# A nanobody against a Vibrio BIG2 domain-containing protein

The starting design is a 114-residue nanobody that sits across strands and loops of a BIG2 domain-containing protein from Vibrio mediterranei. Structures and binding changes here are all computed, with nothing measured at the bench.

Target: MTHAVLTTIQMTPALGSVAQNQAEALTAIATYSDTSSSNVTHSVAWISRDNNIVTVTSEGVLTAVREGTTAITAIKDGIISNEADVHVC

Starting nanobody: QVQLQESGGGLVQAGGSLRLSCAASGSDIDNDFMGWYRQAPGKQREFVAISDRVNKVYAGSVKGRFTISRDNAKNTVYLQMNSLEPEDTAVYYCNVYRRNTYYWGQGTQVTVSA

A model of the two together, with the target as the first chain:
């Protein structure tokens, strides 16, 4: 049986400005060594670089909490996704 | 360029504890993800833990037993390993992830005897 290894994670959508108290749904798509892909939104660790500005649930739902700028990323099996910069206004 | 030096490995009996250190030099690590990986003989390198300034993520096999931490004033990241088991025997590597690139240390051996 062939074992595909996780190689990249792409998080979408690209975020820009989000109003305070608004929520956004994020999606994480994994690509594997055999070039296959899958939706891993519910199996990644969602990371906010500053939870005082933006929080994110285990399901990938971001909530804008306080004015400022931070970033969101996703991690699975030690692979780190692109970072989405978020400005809360 | 960042350079990484691991220390704190050694021989320990099962059930014991060790604390690994990873000192960074050449640039500060304040805004980077830093992590620990391990490789046992004949196996692929395995994710152990990763952190940034506020977040910590662990592999399932070590969750509850290992704790990653950092001291930014010393430019150092740590791995506290408790309740060690023989299957934790491996070379442990520290890394820094920055600008889509991993930078690795040379590794430190951890051996857990039954």
């Amino acid at each position: 049986m062939t074992h595909a290894v996780l190689t990249t994670i792409q998080m979408t959508p690209a975020l820009g400005s989000v109003a305070q108290n608004q929520a956004e749904a994020l999606t994480a798509i994994a690509t594997y060594s055999d070039t296959s892909s899958s939706n891993v939104t519910h199996s990644v660790a969602w990371i906010s670089r500053d939870n005082n500005i933006v929080t994110v649930t285990s399901e990938g739902v971001l909530t804008a909490v306080r004015e400022g700028t931070t970033a969101i990323t996703a991690i699975k099996d030690g692979i780190i996704s692109n970072e989405a910069d978020v400005h809360v206004c | 360029q960042v350079q990484l030096q691991e220390s704190g490995g050694g021989l320990v009996q099962a059930g014991g504890s060790l604390r690994l250190s990873c000192a960074a030099s050449g640039s500060d690590i304040d805004n980077d993800f830093m992590g620990w990986y391990r490789q046992a003989p004949g196996k692929q390198r395995e994710f152990v833990a990763i952190s940034d300034r506020v977040n910590k993520v662990y592999a399932g096999s070590v969750k509850g037993r290992f704790t990653i931490s950092r001291d930014n004033a010393k430019n150092t990241v740590y791995l506290q390993m408790n309740s060690l088991e023989p299957e934790d025997t491996a070379v442990y590597y520290c890394n820094v992830y920055r600008r889509n690139t991993y930078y690795w240390g040379q590794g430190t051996q951890v051996t857990v005897s039954a």

Numbering runs sequentially along each chain. From CDR1, Phe33 lies against the target's Ile47, Arg49, Thr73, Ile75 and Ile80, while Asn31 hydrogen-bonds through its backbone to Arg49. In CDR2, Ile50 rests on target Ile75 and Ile80, Asp52 forms a salt bridge with target Arg49, and Val57 meets target Ala45. The nanobody's Asn55 touches target Ile47 and bonds to the Ser48 backbone.

Framework Tyr37 and CDR3 Tyr102 both hydrogen-bond to the backbone of target Gly78. Framework Phe47 covers target Asp77 and Gly78, and CDR3 Tyr97 leans on target Ile80. This design is our first baseline, the best so far, on which new mutations are made.

## Design 1

Taken together, Ile50→Ala + Tyr102→Leu appear to disfavor binding strongly, and no reliable pose emerges. Alanine is probably too short to reach the target's Ile75 and Ile80, and leucine has no side-chain donor for its Gly78 backbone. Either loss could be responsible.

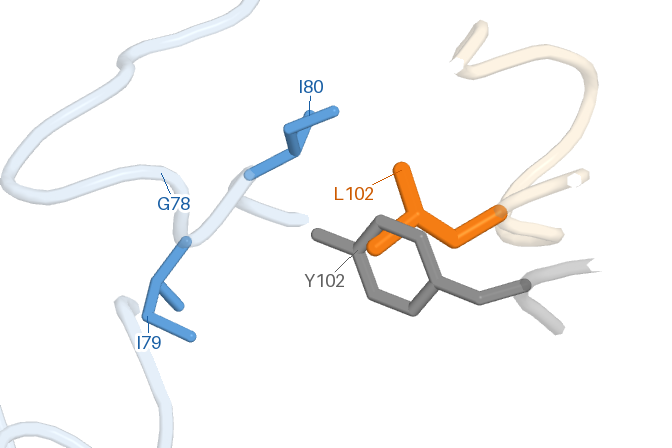
Tyr102→Leu near Gly78 and Ile80, with the old side chain gray, the new one orange and target residues blue. Dashes in these pictures mark polar contacts in a single prediction; the discussion ignores those that don't recur across predictions.

## Design 2

The predicted interaction of Asp32→Leu + Phe33→Leu + Tyr102→Arg loses much of the baseline's strength, and the nanobody cannot be placed with confidence. Asp32 only grazes target Arg49, whereas Phe33 spreads over the hydrophobic patch beside it. Losing that ring is my main suspect, although the Gly78 bond from position 102 is also at stake.

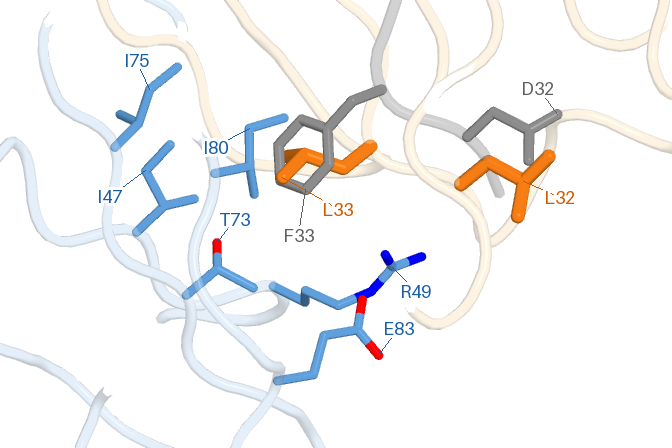
Phe33→Leu and Asp32→Leu near target Ile47, Arg49, Ile75 and Ile80.

## Design 3

Introducing Ile50→Tyr + Tyr102→Gly sharply lowers predicted affinity, leaving the pose unresolved. Tyrosine may be too bulky for the space against target Ile75 and Ile80, while glycine removes the side chain that bonds to target Gly78.

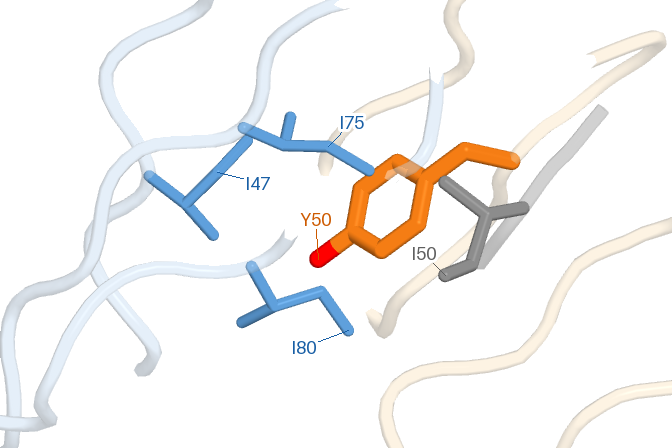
Ile50→Tyr beside target Ile47, Ile75 and Ile80.

## Design 4

With Asn31→Gly + Phe33→Tyr + Val54→Ile, modelled binding appears diminished. Glycine could loosen the backbone that bonds to target Arg49, and tyrosine brings a hydroxyl to a largely nonpolar patch. Val54 only skims target Ser48 and Arg49. Without a dependable pose, these effects cannot be separated.

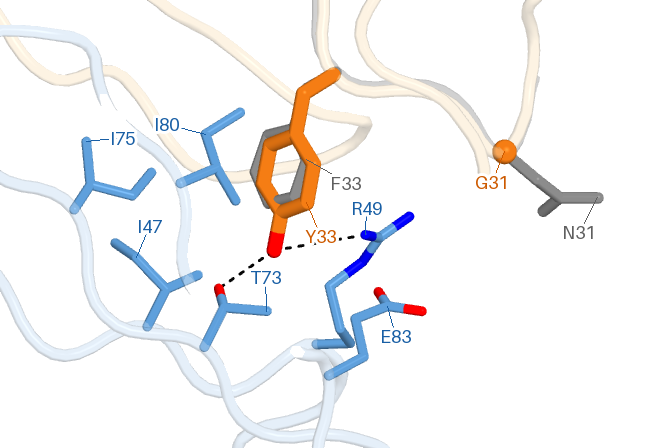
Phe33→Tyr and Asn31→Gly near target Ile47, Arg49 and Thr73.

## Design 5

The Asn31→Gly + Asp32→Ile + Tyr102→Arg variant's predicted engagement likely fades, and its placement is uncertain. Two adjacent CDR1 changes might disturb the loop facing target Arg49, particularly as one removes a negative charge. Whether arginine keeps the bond to target Gly78 cannot be read here.

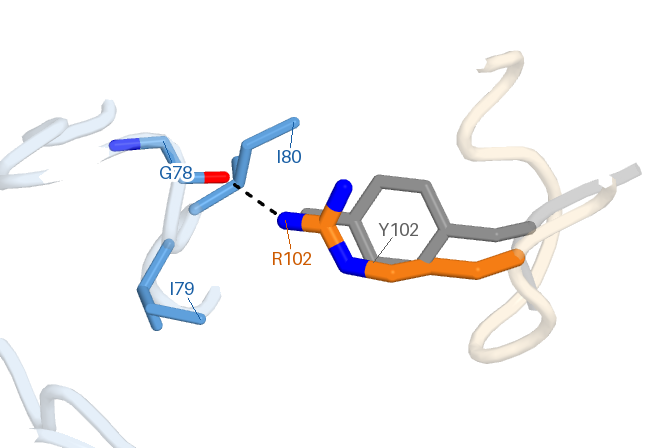
Tyr102→Arg beside target Gly78, Ile79 and Ile80.

## Design 6

As a pair, Tyr97→Trp + Arg99→Asp appear to favor binding in the model. Tryptophan keeps tyrosine's contact with target Ile80, and its larger ring also reaches Glu83. That added surface is the likelier explanation, since position 99 makes no lasting contact either way, but reversing a charge near an acidic target residue could matter too. Both mutations enter the baseline.

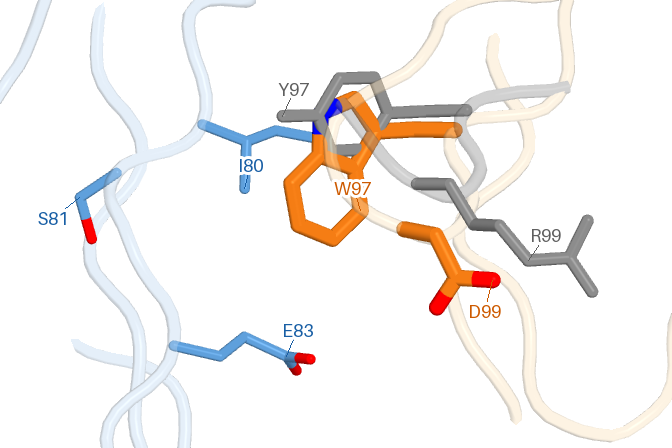
Tyr97→Trp and Arg99→Asp near target Ile80, Ser81 and Glu83.

## Design 7

The interaction of Ile50→Asn + Asn55→Ala + Tyr102→Phe is predicted to be far weaker than the new baseline's, with no trustworthy pose. Asparagine puts a polar amide against the target's isoleucines, while the other two mutations remove the groups suited to bonding with its Ser48 and Gly78 backbones.

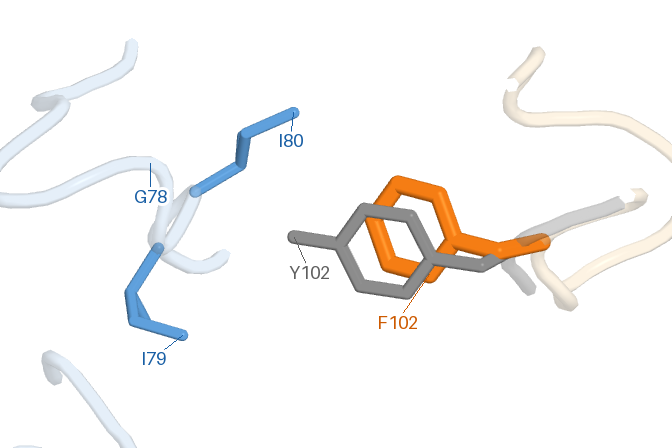
Tyr102→Phe near target Gly78 and Ile80, with the variant laid onto the earlier design's pose.

## Design 8

Introducing Asp52→Tyr + Asn55→Gln leaves predicted affinity about where it was. Tyr52 gives up the salt bridge to target Arg49 but still lies against that residue, hydrogen-bonds to it and adds contact with Ile47. Gln55 reproduces asparagine's contacts with target Ile47 and Ser48. It looks like an even exchange, and the baseline stands.

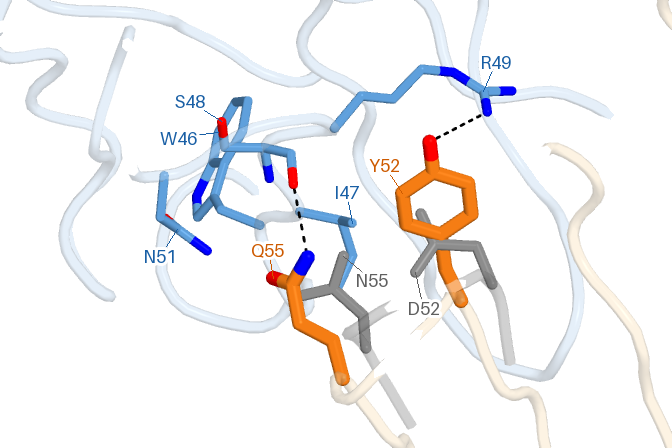
Asn55→Gln and Asp52→Tyr along target Ile47, Ser48 and Arg49.

## Design 9

In the presence of Arg53→Gln + Asn55→Asp, computed binding appears reduced, and the pose is no longer secure. Arg53 has no persistent target contact, which points toward position 55. Aspartate has asparagine's shape but cannot donate a hydrogen bond, so it may be a poor partner for the target's Ser48 backbone.

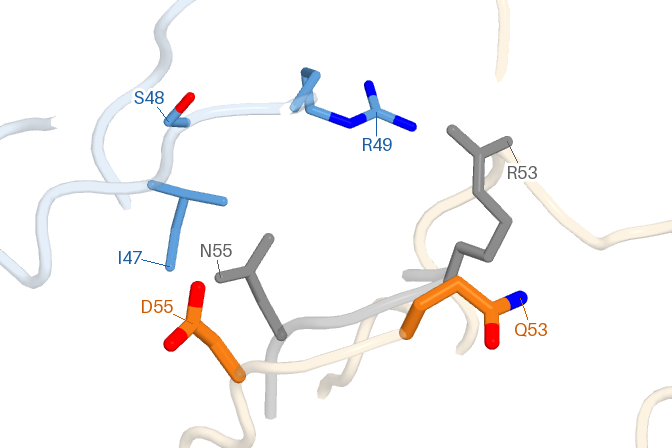
Asn55→Asp and Arg53→Gln near target Ile47, Ser48 and Arg49.

## Design 10

Predicted engagement falls steeply for Asn55→Thr + Tyr102→Asn, which yields no convincing pose. Both new residues can hydrogen-bond, but their polar groups sit closer to the main chain and may fall short of the target's Ser48 and Gly78.

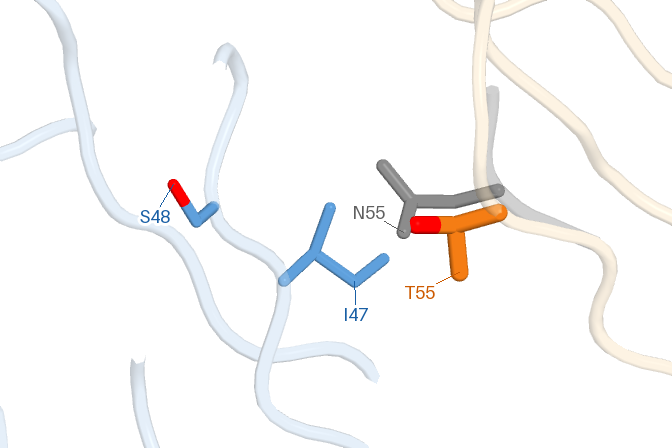
Asn55→Thr beside target Ile47 and Ser48.

## Design 11

In combination, Ile50→Met + Val57→Pro are predicted to disfavor binding heavily, and the nanobody finds no settled position. Methionine is hydrophobic but lacks isoleucine's branched shape against target Ile75 and Ile80. Proline, replacing the valine on target Ala45, could also distort the nanobody's backbone.

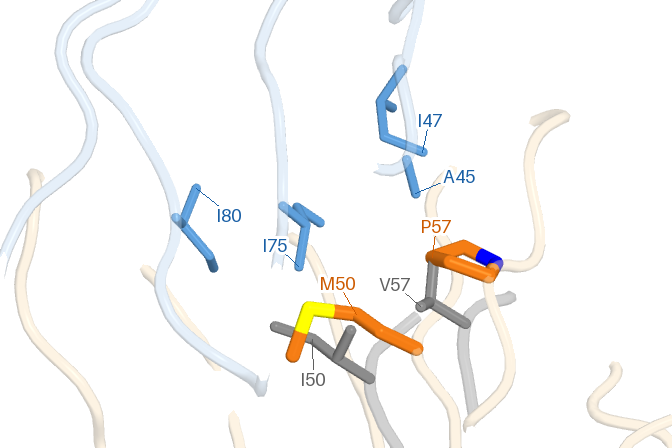
Ile50→Met and Val57→Pro near target Ala45, Ile47, Ile75 and Ile80.

## Design 12

The modelled interaction of Asn31→Ala + Phe33→Tyr + Tyr102→Phe loses strength against the baseline. Ala31 keeps the backbone bond to target Arg49, and Tyr33 exchanges packing on target Thr73 for a hydrogen bond to it. Phe102 loses the bond to target Gly78 and rests on Ile80 instead.

Elsewhere, Asp52 no longer packs against target Arg49, nor Trp97 against target Glu83. The new hydrogen bond seems not to cover these losses.

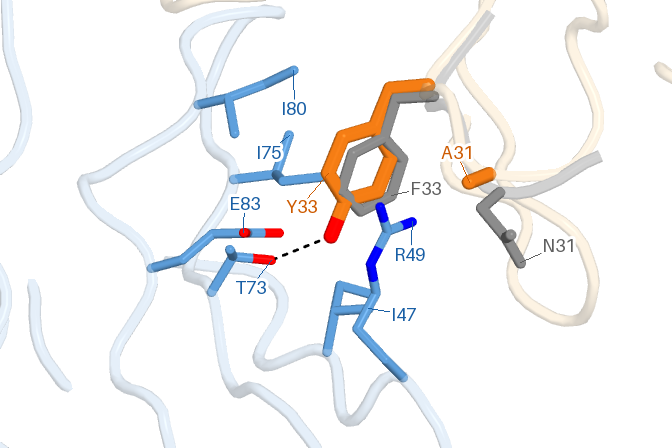
Phe33→Tyr and Asn31→Ala near target Arg49, Thr73 and Ile75.

## Design 13

Introducing Phe33→Trp + Tyr102→Phe lowers expected affinity. Trp33 keeps most of phenylalanine's contacts but loses target Thr73, and Phe102 merely brushes target Gly78. Trp97 again comes away from target Glu83. Since design 12 shares Phe102, the missing hydroxyl may be a common cause, though both designs also enlarge the ring at 33.

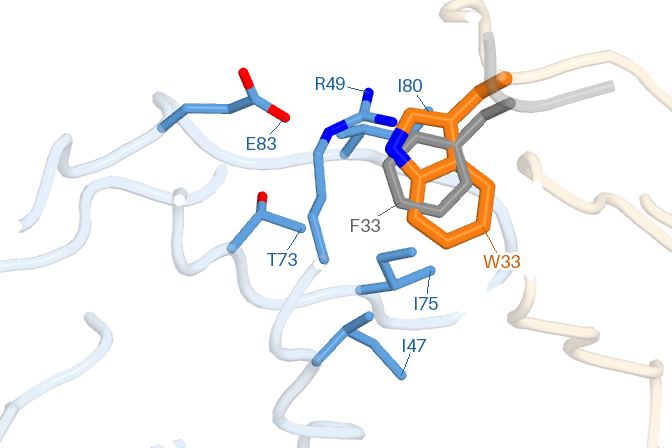
Phe33→Trp against target Ile47, Arg49, Thr73, Ile75 and Ile80.

## Design 14

With Asp52→Tyr + Asn100→Tyr + Tyr102→Arg, predicted binding appears greatly enhanced. Where Asn100 had no stable contact, Tyr100 lies on target Asn82 and Glu83 and bonds to the Glu83 backbone. Tyr52 replaces the salt bridge with hydrogen bonds to target Arg49, including its backbone, and packs against both Arg49 and Ile47. Arg102 preserves the bond to target Gly78, although Asn55 loses its bond to target Ser48.

Tyr52 was part of a neutral pair in design 8, so Tyr100 is the most plausible source of the gain, though it is not isolated. Arginine at 102 is tolerated here, suggesting that its companion mutations hurt designs 2 and 5. All three mutations carry forward.

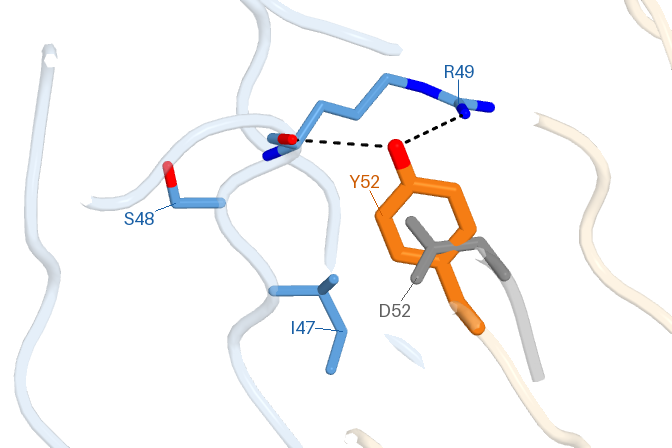
Asp52→Tyr beside target Ile47, Ser48 and Arg49.

## Design 15

The Val57→Ile + Tyr100→Phe variant's predicted engagement drops sharply from the new baseline, with no credible pose. Phenylalanine lacks the hydroxyl that presumably bonds to the target's Glu83 backbone, and isoleucine may crowd its Ala45. Both changes are chemically small, and either could be costly.

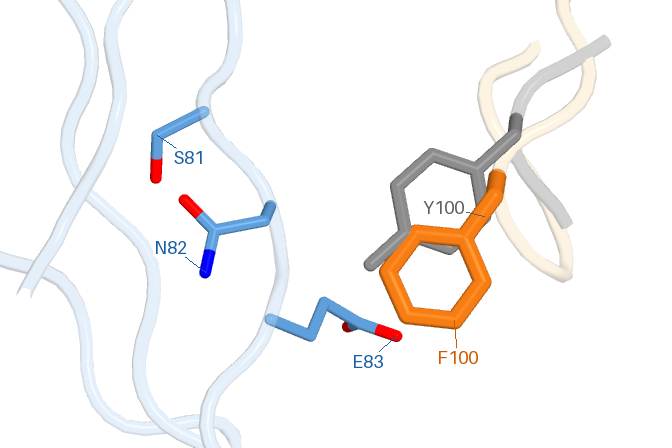
Tyr100→Phe beside target Ser81, Asn82 and Glu83.

## Design 16

Together, Phe33→Val + Ile50→Gly appear to disfavor binding severely, and the model cannot place the nanobody reliably. Both original side chains cover target Ile75 and Ile80, with Ile50 now touching Gly78 as well. Shrinking the two probably hollows out the hydrophobic center of the interface.

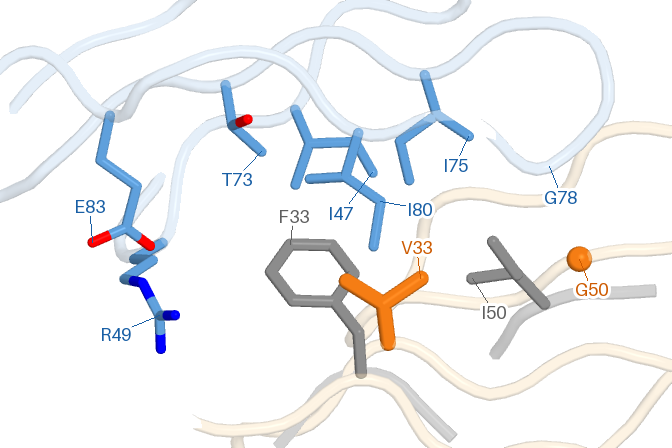
Phe33→Val and Ile50→Gly near target Ile47, Ile75, Gly78 and Ile80.

## Design 17

The predicted interaction of Met34→Val + Asn55→Gln gains strength over the baseline. Gln55 stays on target Ile47 and restores the bond to the Ser48 backbone lost in design 14. That may explain why glutamine accompanies a gain here but not in design 8, where the bond was already present. Position 34 makes no consistent contact, though an indirect effect is possible. Both mutations are kept.

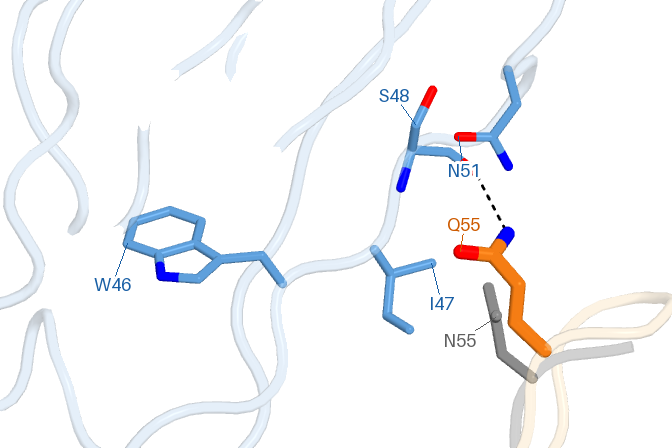
Asn55→Gln beside target Trp46, Ile47 and Ser48.

## Design 18

Introducing Ile50→Asn + Tyr52→His greatly lowers predicted affinity and leaves the pose in doubt. Histidine offers a smaller ring to target Ile47 and Arg49, and asparagine again brings an amide to target Ile75 and Ile80. Position 50 is the stronger suspect, because every design altering it fares far worse, although it never changes alone.

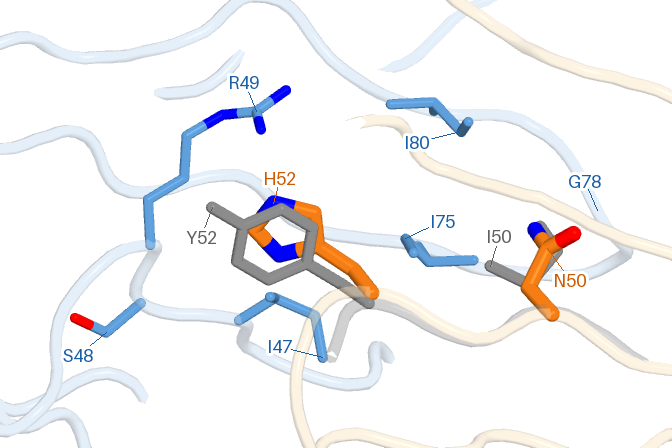
Tyr52→His and Ile50→Asn near target Ile47, Arg49, Ile75 and Ile80, with the variant laid onto the earlier design's pose.

## What the target wants

The best is design 17, which has a confidently modelled interface and is predicted to bind far better than the start. It carries Met34→Val + Asp52→Tyr + Asn55→Gln + Tyr97→Trp + Arg99→Asp + Asn100→Tyr + Tyr102→Arg.

Final nanobody: QVQLQESGGGLVQAGGSLRLSCAASGSDIDNDFVGWYRQAPGKQREFVAISYRVQKVYAGSVKGRFTISRDNAKNTVYLQMNSLEPEDTAVYYCNVWRDYTRYWGQGTQVTVSA

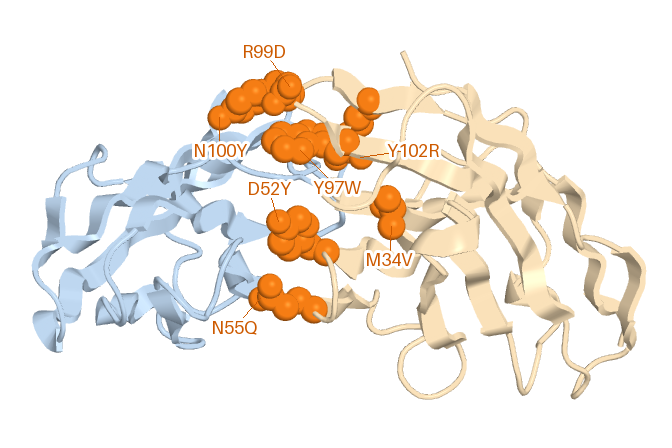
The final complex, with the target pale blue, the nanobody pale orange and side chains that differ from the start as orange spheres.

The predictions favor a closely fitted hydrophobic center, with the nanobody's Phe33 and Ile50 over the target's Ile47, Ile75 and Ile80. Large aromatics suit the rim: Trp97 on target Ile80 and Glu83, Tyr100 on target Asn82, and Tyr52 on target Ile47 and Arg49, where a salt bridge seems dispensable.

They also favor side-chain donors long enough to reach the target's backbone: Gln55 to Ser48, Tyr100 to Glu83, and Tyr37 with either arginine or tyrosine at 102 to Gly78. The nanobody's Phe47, Val57 and backbone bond from position 31 complete the site.

Since mutations always come in groups, the warnings are inferences. The predictions argue against resizing or adding polarity at nanobody positions 33 and 50, against proline or extra bulk at 57, and against shortening or removing the donors at 55, 100 and 102.